# Mutating a nanobody against phosphoribosylaminoimidazole-succinocarboxamide synthetase

The target is phosphoribosylaminoimidazole-succinocarboxamide synthetase from Erysipelotrichaceae.

Target sequence: MEEKAAHLLYFLIKDHPFVDGCKRIGMTIFLEFLNKNHHLFVNGKQIISNNTLVAITLMIAQSMPEEKETMVNLVMHFLST

Starting nanobody, numbered sequentially along the chain: QWQLVESGGGLVQAGGSLRLSCTASGFTVSDNIMGWYRQTAGNEREWVAFIDSTGYTPYADSVKGRFTISRDNAKNTVYLQMNSLKPEDTAVYYCATYSDDYDDPYAYWGQGTPVTVSS

A model of the two together, with the target as the first chain:
């Protein structure tokens, strides 16, 4: 679950060629994926804060392609509470 | 108003060390995610290191084992200790923090501090 979500975010931010503003769209799709899989909230709190999501999204956008596993593992870290 | 000021850049020989500093005002570094990035001429800014409020510190593969991010909460300052420097590390280094605005995601940047590593 966490691994699939992390790969989804990476793909949406790094690998898609769709439109300008793709970071916001990628974050929206990522959060909706978590919500539909009942993983967005744990004990009434969002599993990943908005600040953290913005930080990792911008970091992914500015990472080197060979750092994909590092980025995926970083996202999984924040999803593993 | 949030501000970030980098310092500590300079000229150093390959194999040498530098410590960069990033002093924040308007917010507390220990409560926020802080990052270091670097940019070479003609290229996009590249992520280098990250520190979060829990002390989790991931690094880019190219600097892992050589660079260490840390913070001093009393000085509201984040550091990047750069050891075993290589000519490829030559760049302008930027400190960053991040918005919590999901609808308008962005980073706050400092002005950057230049680092030159000579062979």

All structures and binding effects described here are computed predictions, not measurements.

## Step 1: Y102F + Y106F

What happens when two tyrosines in the binder's CDR3 loop lose their hydroxyls?

Prediction: Binding is expected to stay about the same, and the starting nanobody remains the working design. Phe102 gives up the hydrogen bonds to target Thr28, but still rests against Met27, Thr28 and Leu31 and adds Arg24. Position 106 only grazes the target with either ring. Neither hydroxyl seems essential in this design.

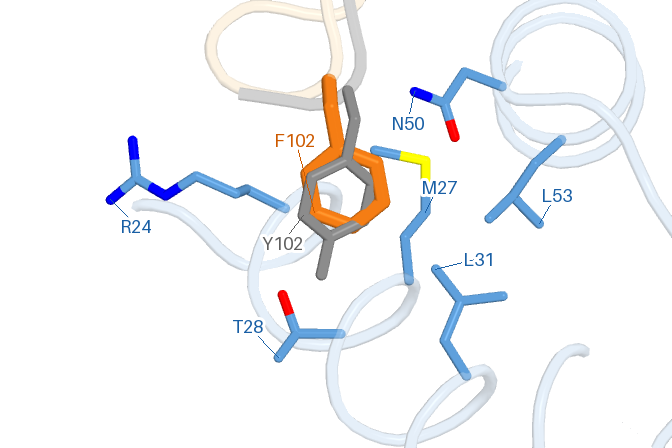
Y102F, with the old side chain gray, the new one orange, and target residues including Arg24, Met27, Thr28 and Leu31 blue. Only one of the repeated predictions is pictured each time, with dashes for its possible hydrogen bonds; the text counts only contacts that most of the models share.

## Step 2: P105R

How does a flexible, charged arginine compare with a rigid proline in CDR3?

Prediction: The mutant is predicted to bind more tightly and becomes the working design. Pro105 lies against target Met27 and Val54, whereas Arg105 has no lasting partner. Binder Tyr102 trades target Thr28 for Val54 and a hydrogen bond to Asn50, while binder Tyr106 reaches target Lys23. The benefit may come from this rearrangement of the loop.

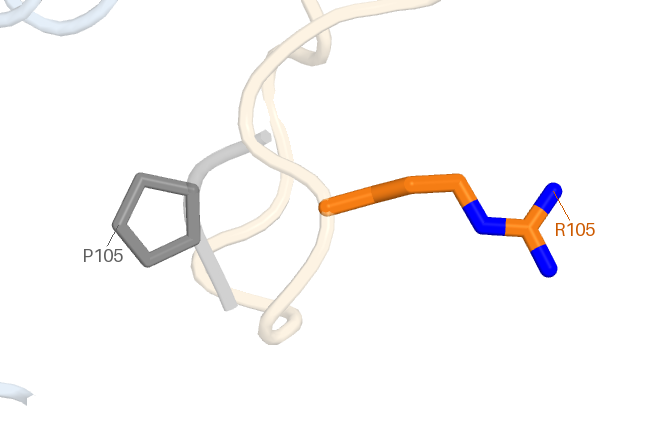
P105R, with the old binder laid onto the new pose and no target residue near enough to draw.

## Step 3: P58K

What does lysine do in place of the CDR2 proline?

Prediction: Predicted binding is greatly reduced, so Pro58 stays. The proline sits against target Leu74, and the mutant cannot be placed reliably on the target. A long, charged side chain probably suits this hydrophobic spot poorly.

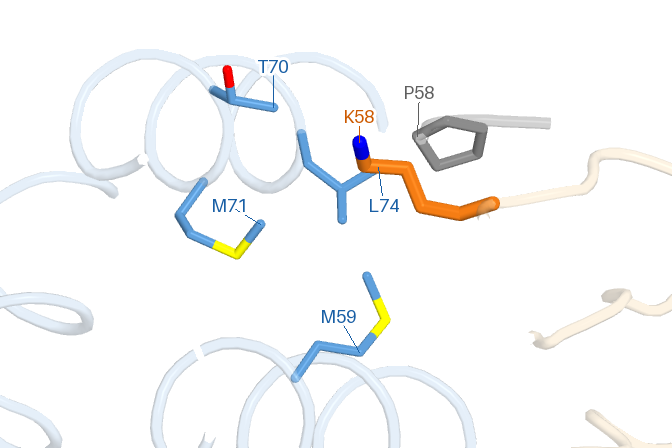
P58K beside target Met59, Thr70, Met71 and Leu74.

## Step 4: Y59N + Y98Q

What follows when tyrosines in CDR2 and CDR3 become smaller amides?

Prediction: The pair is predicted to bind much more weakly and is dropped. Position 59 only brushes target Thr70 either way. Tyr98 covers target Ala55 and Leu58 and makes a backbone hydrogen bond to Asn51; Gln98 touches just Val54 and Ala55. Binder Tyr106 also loses its packing. These losses point toward Y98Q, although the two mutations are not separated.

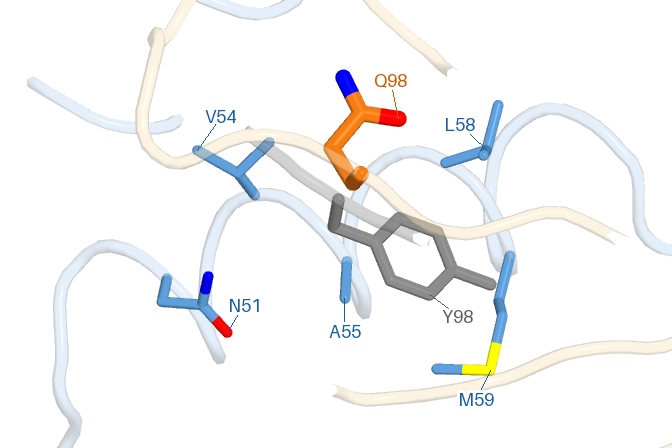
Y98Q among target Asn51, Val54, Ala55 and Leu58.

## Step 5: D52I + Y106F

How does the binder respond to more hydrophobic side chains at 52 in CDR2 and 106 in CDR3?

Prediction: It is predicted to bind far worse, and neither mutation is kept. In the working design, Asp52 meets target Phe78, and Tyr106 lies across target Lys23, Met27 and Val54. The mutant yields no trustworthy complex. Step 1 does not clear Y106F, because that ring was scarcely engaged then.

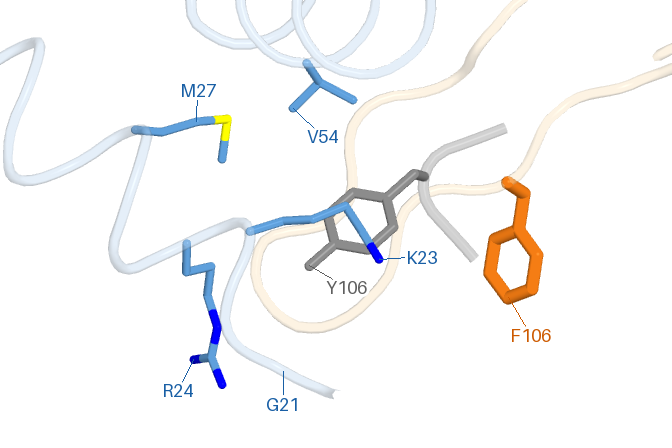
Y106F near target Lys23, Arg24, Met27 and Val54.

## Step 6: D52I + Y102D

What if D52I is instead paired with an aspartate in CDR3?

Prediction: Predicted binding falls sharply, leaving the working design as it is. Tyr102 contacts target Arg24, Met27, Asn50 and Val54, a span that a short aspartate is unlikely to cover. No dependable binding mode emerges. Suspicion also falls on D52I, shared with step 5, but it is not tested alone.

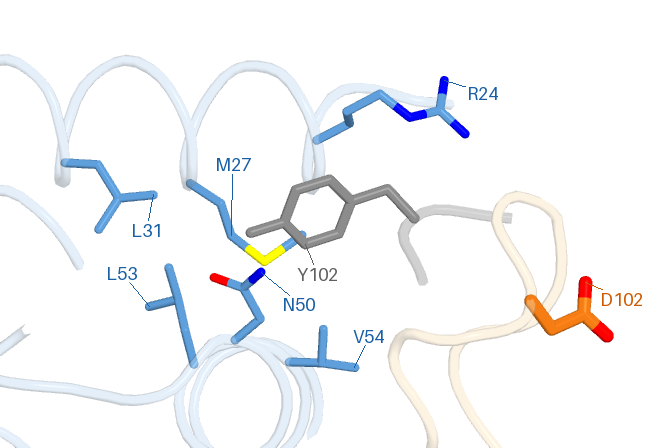
Y102D laid onto the earlier design's pose, with target Arg24, Met27, Asn50 and Val54.

## Step 7: D100T

Does it matter if binder Asp100 in CDR3 becomes a neutral threonine?

Prediction: Much weaker binding is predicted, and Asp100 is retained. The aspartate rests against target Asn51, while the mutant's placement is uncertain. That modest contact does not explain so large a loss; charge or loop shape may be involved.

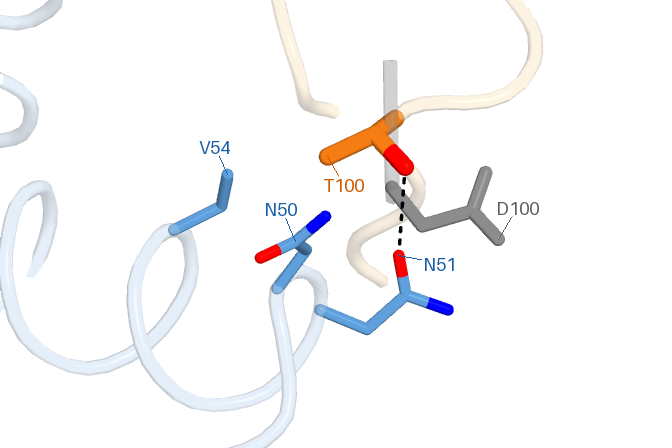
D100T next to target Asn50, Asn51 and Val54.

## Step 8: S99K

What is the effect of lysine at the neighboring CDR3 position?

Prediction: Predicted binding is improved, and S99K joins P105R in the working design. Serine and lysine both merely skim target Asn51 and Val54. Binder Asp100, however, gains a salt bridge with target Arg24, contact with Asn50 and a backbone hydrogen bond to Asn51. This apparently outweighs binder Tyr98 losing its bond to Asn51 and binder Tyr102 leaving target Met27 and Val54.

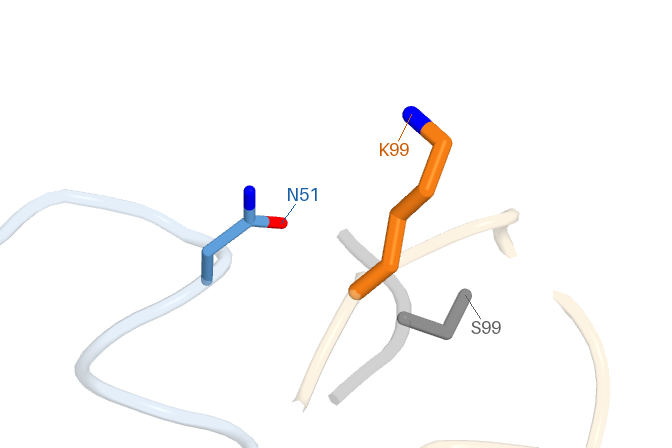
S99K beside target Asn51.

## Step 9: R105A

What happens when binder Arg105 is trimmed to alanine?

Prediction: The alanine version is predicted to bind worse, so Arg105 stays. Neither residue holds a steady contact, and a new backbone hydrogen bond from binder Asp101 to target Arg24 does not explain the decline. Arginine seems to offer something beyond the removal of proline.

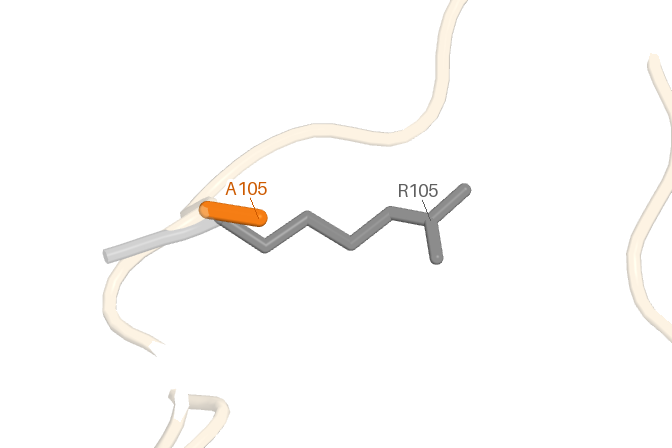
R105A, with no target residue close enough to show.

## Step 10: Y106H

How does histidine's smaller ring fare at binder position 106?

Prediction: Predicted binding is strongly reduced, and Tyr106 is kept. Histidine loses the tyrosine's hold on target Lys23, Met27 and Val54. The salt bridge from binder Asp100 to target Arg24 also goes, as does the hydrogen bond from binder Tyr102 to target Asn50. The larger ring may brace this whole stretch of CDR3.

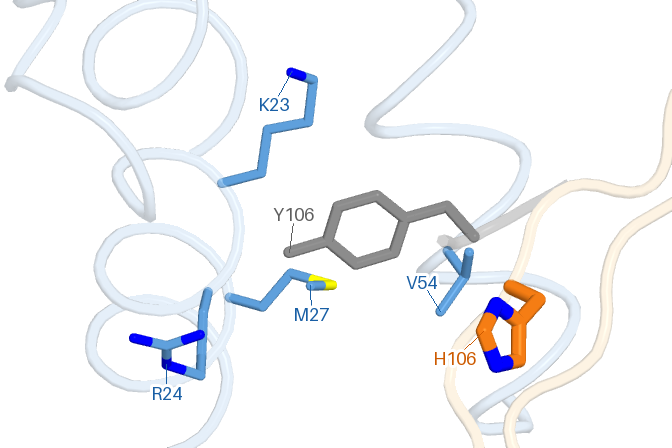
Y106H with target Lys23, Arg24, Met27 and Val54.

## Step 11: Y98R

What comes of exchanging binder Tyr98 for arginine?

Prediction: This variant is predicted to bind far more weakly and is set aside. Tyr98 lies on target Ala55 and Leu58, and with arginine no convincing complex is found. These nonpolar helix residues offer a charge no partner, which plausibly accounts for the loss.

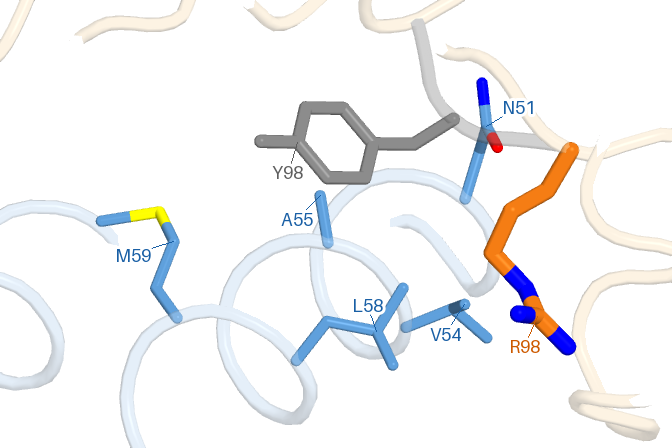
Y98R facing target Val54, Ala55, Leu58 and Met59.

## Step 12: Y98N + Y106R

What if both of these CDR3 tyrosines change together?

Prediction: Binding is expected to be much worse, so both tyrosines remain. Asn98 touches target Val54 and makes a backbone hydrogen bond to Asn51, but leaves Ala55 and Leu58. Arg106 finds no stable contact, and binder Asp100 loses its salt bridge. Added framework contacts from binder Tyr37 and Trp47 apparently cannot compensate.

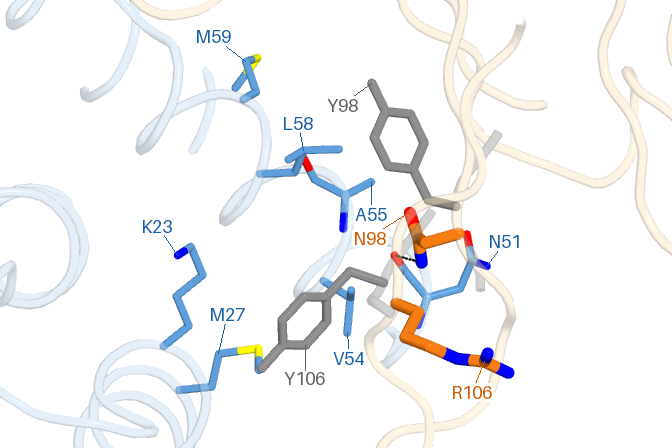
Y98N + Y106R with target Lys23, Met27, Asn51, Val54, Ala55 and Leu58.

## Step 13: F50I + D100I

How do isoleucines perform at binder positions 50 in CDR2 and 100 in CDR3?

Prediction: Predicted binding drops steeply, and the pair is discarded. Ile50 keeps target Met59 and Phe78 but no longer reaches Leu74. Ile100 preserves the aspartate's packing and backbone hydrogen bond, yet cannot form its salt bridge with target Arg24, which pairs with binder Asp104 instead. Binder Tyr102 also loses its bond to target Asn50. Either mutation could be responsible.

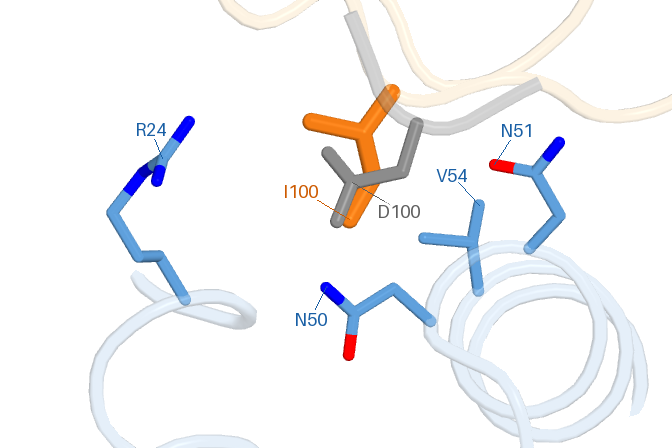
D100I near target Arg24, Asn50, Asn51 and Val54.

## Step 14: I33D + Y56F

What results from an aspartate in CDR1 together with the removal of a hydroxyl in CDR2?

Prediction: The double mutant is predicted to bind much more tightly and becomes the working design. Ile33 leans on target Thr52 and Ala55; Asp33 instead hydrogen-bonds to Thr52, whose hydroxyl is a natural partner for a carboxylate. Phe56 keeps the tyrosine's contacts with target His77 and Phe78, while binder Asp52 loses its touch on Phe78. The new bond is a plausible cause, but this step alone cannot assign the credit.

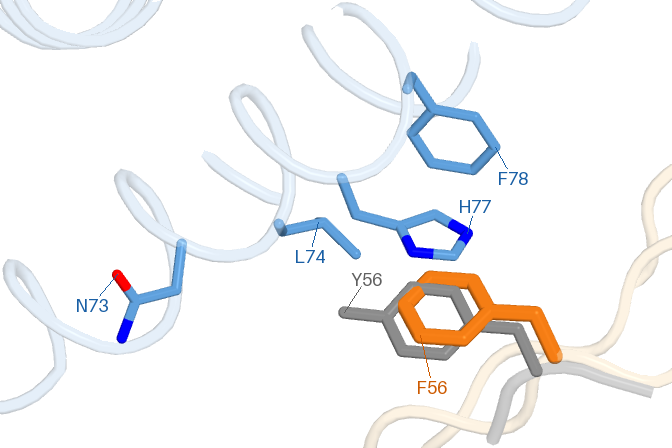
Y56F beside target Asn73, Leu74, His77 and Phe78.

## Step 15: F56E

What does a negative charge do at binder position 56?

Prediction: Far weaker binding is predicted, and Phe56 stays. Its ring lies against target His77 and Phe78, whereas the glutamate variant has no well-defined position on the target. This aromatic patch probably favors another ring over a carboxylate that prefers water.

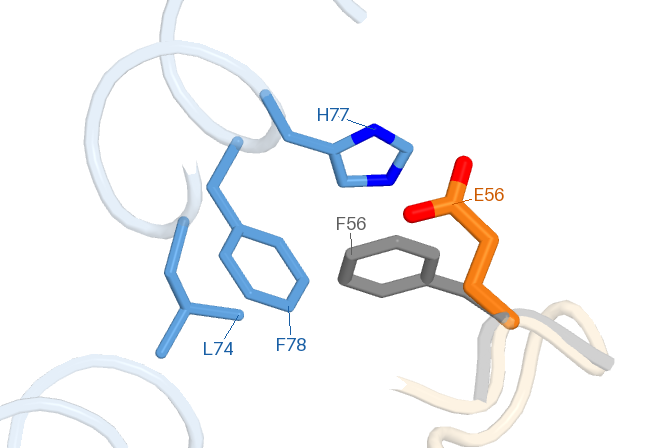
F56E laid onto the earlier design's pose, with target Leu74, His77 and Phe78.

## Step 16: Y98R

How does this mutation fare now that the binder carries Asp33 and Phe56?

Prediction: Again, predicted binding is greatly reduced, and the mutation is rejected. Tyr98 still covers target Ala55 and Leu58 in the working design, and arginine again leaves the complex uncertain. The preference for tyrosine holds in both backgrounds.

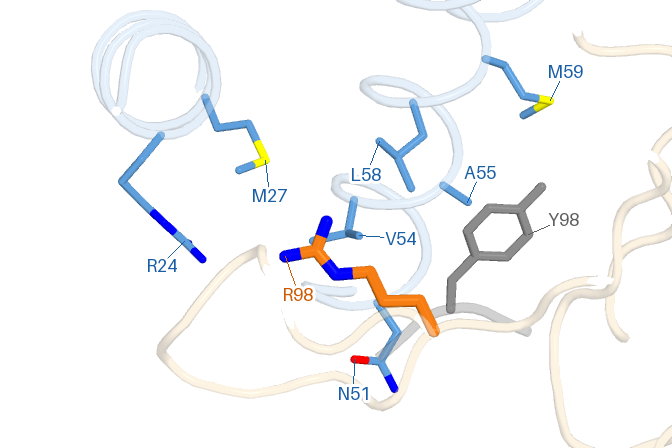
Y98R laid onto the earlier design's pose, near target Asn51, Val54, Ala55 and Leu58.

## Step 17: F56Y

What happens when binder position 56 returns to tyrosine while Asp33 stays?

Prediction: Predicted binding is essentially unchanged, and the working design keeps Phe56. Both rings meet target His77 and Phe78, so the hydroxyl seems to matter little. This reversal separates the mutations of step 14 and points to I33D as the source of that large gain.

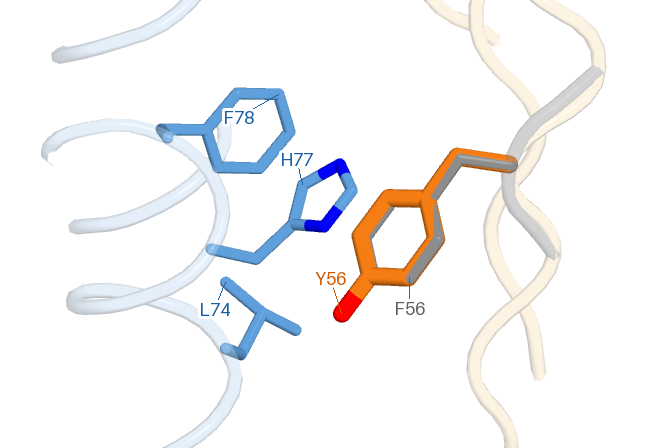
F56Y against target Leu74, His77 and Phe78.

## Step 18: Y98L

How does leucine, hydrophobic but not aromatic, compare with binder Tyr98?

Prediction: It is predicted to bind much worse, so Tyr98 remains. Although target Ala55 and Leu58 are nonpolar, the leucine variant gives no reliable arrangement. Together with the glutamine, asparagine and arginine variants, this suggests that tyrosine's size and flat shape matter beyond simple hydrophobicity.

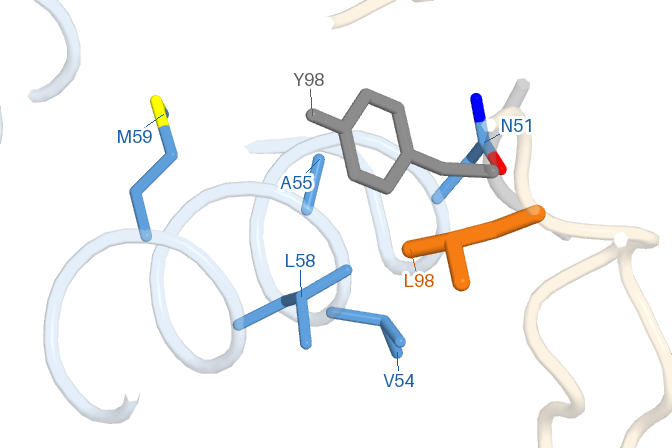
Y98L among target Val54, Ala55, Leu58 and Met59.

## Step 19: Y102R

What does arginine do in place of binder Tyr102?

Prediction: The variant is predicted to bind about as well and is not carried forward. The tyrosine's hydrogen bond to target Asn50 disappears, and Arg102 finds no lasting partner. Binder Asp104 gains a salt bridge with target Arg24, which may offset the loss.

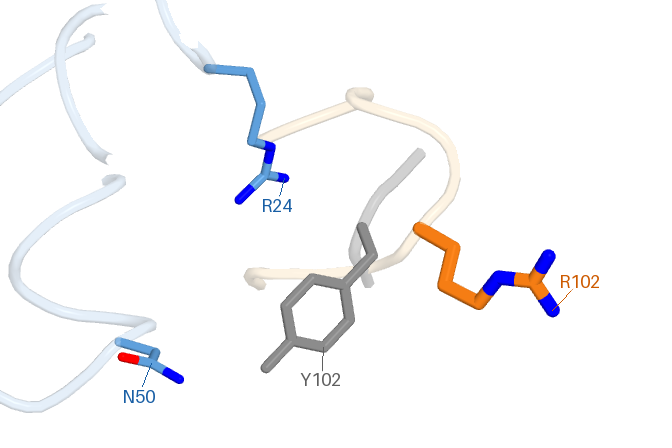
Y102R near target Arg24 and Asn50.

## Final design: I33D + Y56F + S99K + P105R

The best design overall is the one from step 14. It is predicted to bind far more tightly than the starting nanobody, and its interface is modelled with confidence.

Final sequence: QWQLVESGGGLVQAGGSLRLSCTASGFTVSDNDMGWYRQTAGNEREWVAFIDSTGFTPYADSVKGRFTISRDNAKNTVYLQMNSLKPEDTAVYYCATYKDDYDDRYAYWGQGTPVTVSS

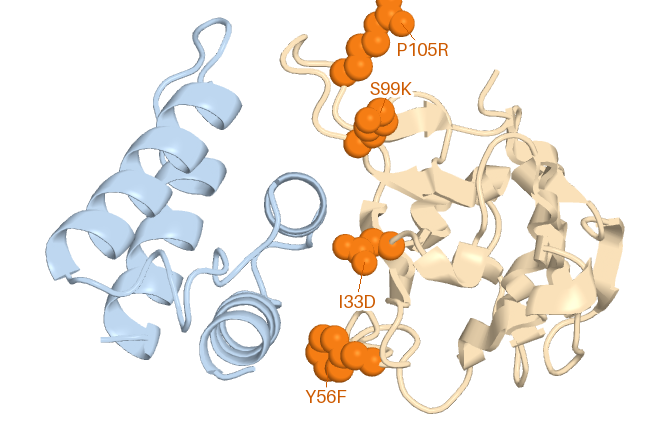
The final complex, with the target pale blue, the binder pale orange, and the side chains from I33D + Y56F + S99K + P105R as orange spheres.

## What this target wants from a binder

The predictions favor aromatic rings along the target's helices. In CDR3, binder Tyr98 covers target Ala55 and Leu58, and binder Tyr106 spans target Lys23, Met27, Val54 and Leu58. In CDR2, binder Phe50 meets target Met59 and Phe78, while either phenylalanine or tyrosine at 56 suits target His77 and Phe78. Nearby, the binder's compact Pro58 fits against target Leu74.

Aspartates are favored where the target offers polar partners: binder Asp33 for target Thr52, and binder Asp100 for target Arg24. Binder Lys99 and Arg105 appear to help indirectly, and position 102 is comparatively tolerant. The binder's framework residues Tyr37, Glu46, Trp47 and Asp61 contact the target between Met59 and Thr70 or at Met71, though no mutation tests their preferences.

The predictions argue against replacing Tyr98 with a nonaromatic residue, shrinking Tyr106 to histidine, placing glutamate at 56 or lysine at 58, and giving up Asp100 or Arg105. Isoleucine at binder position 52 also deserves caution, although that evidence comes only from paired mutations.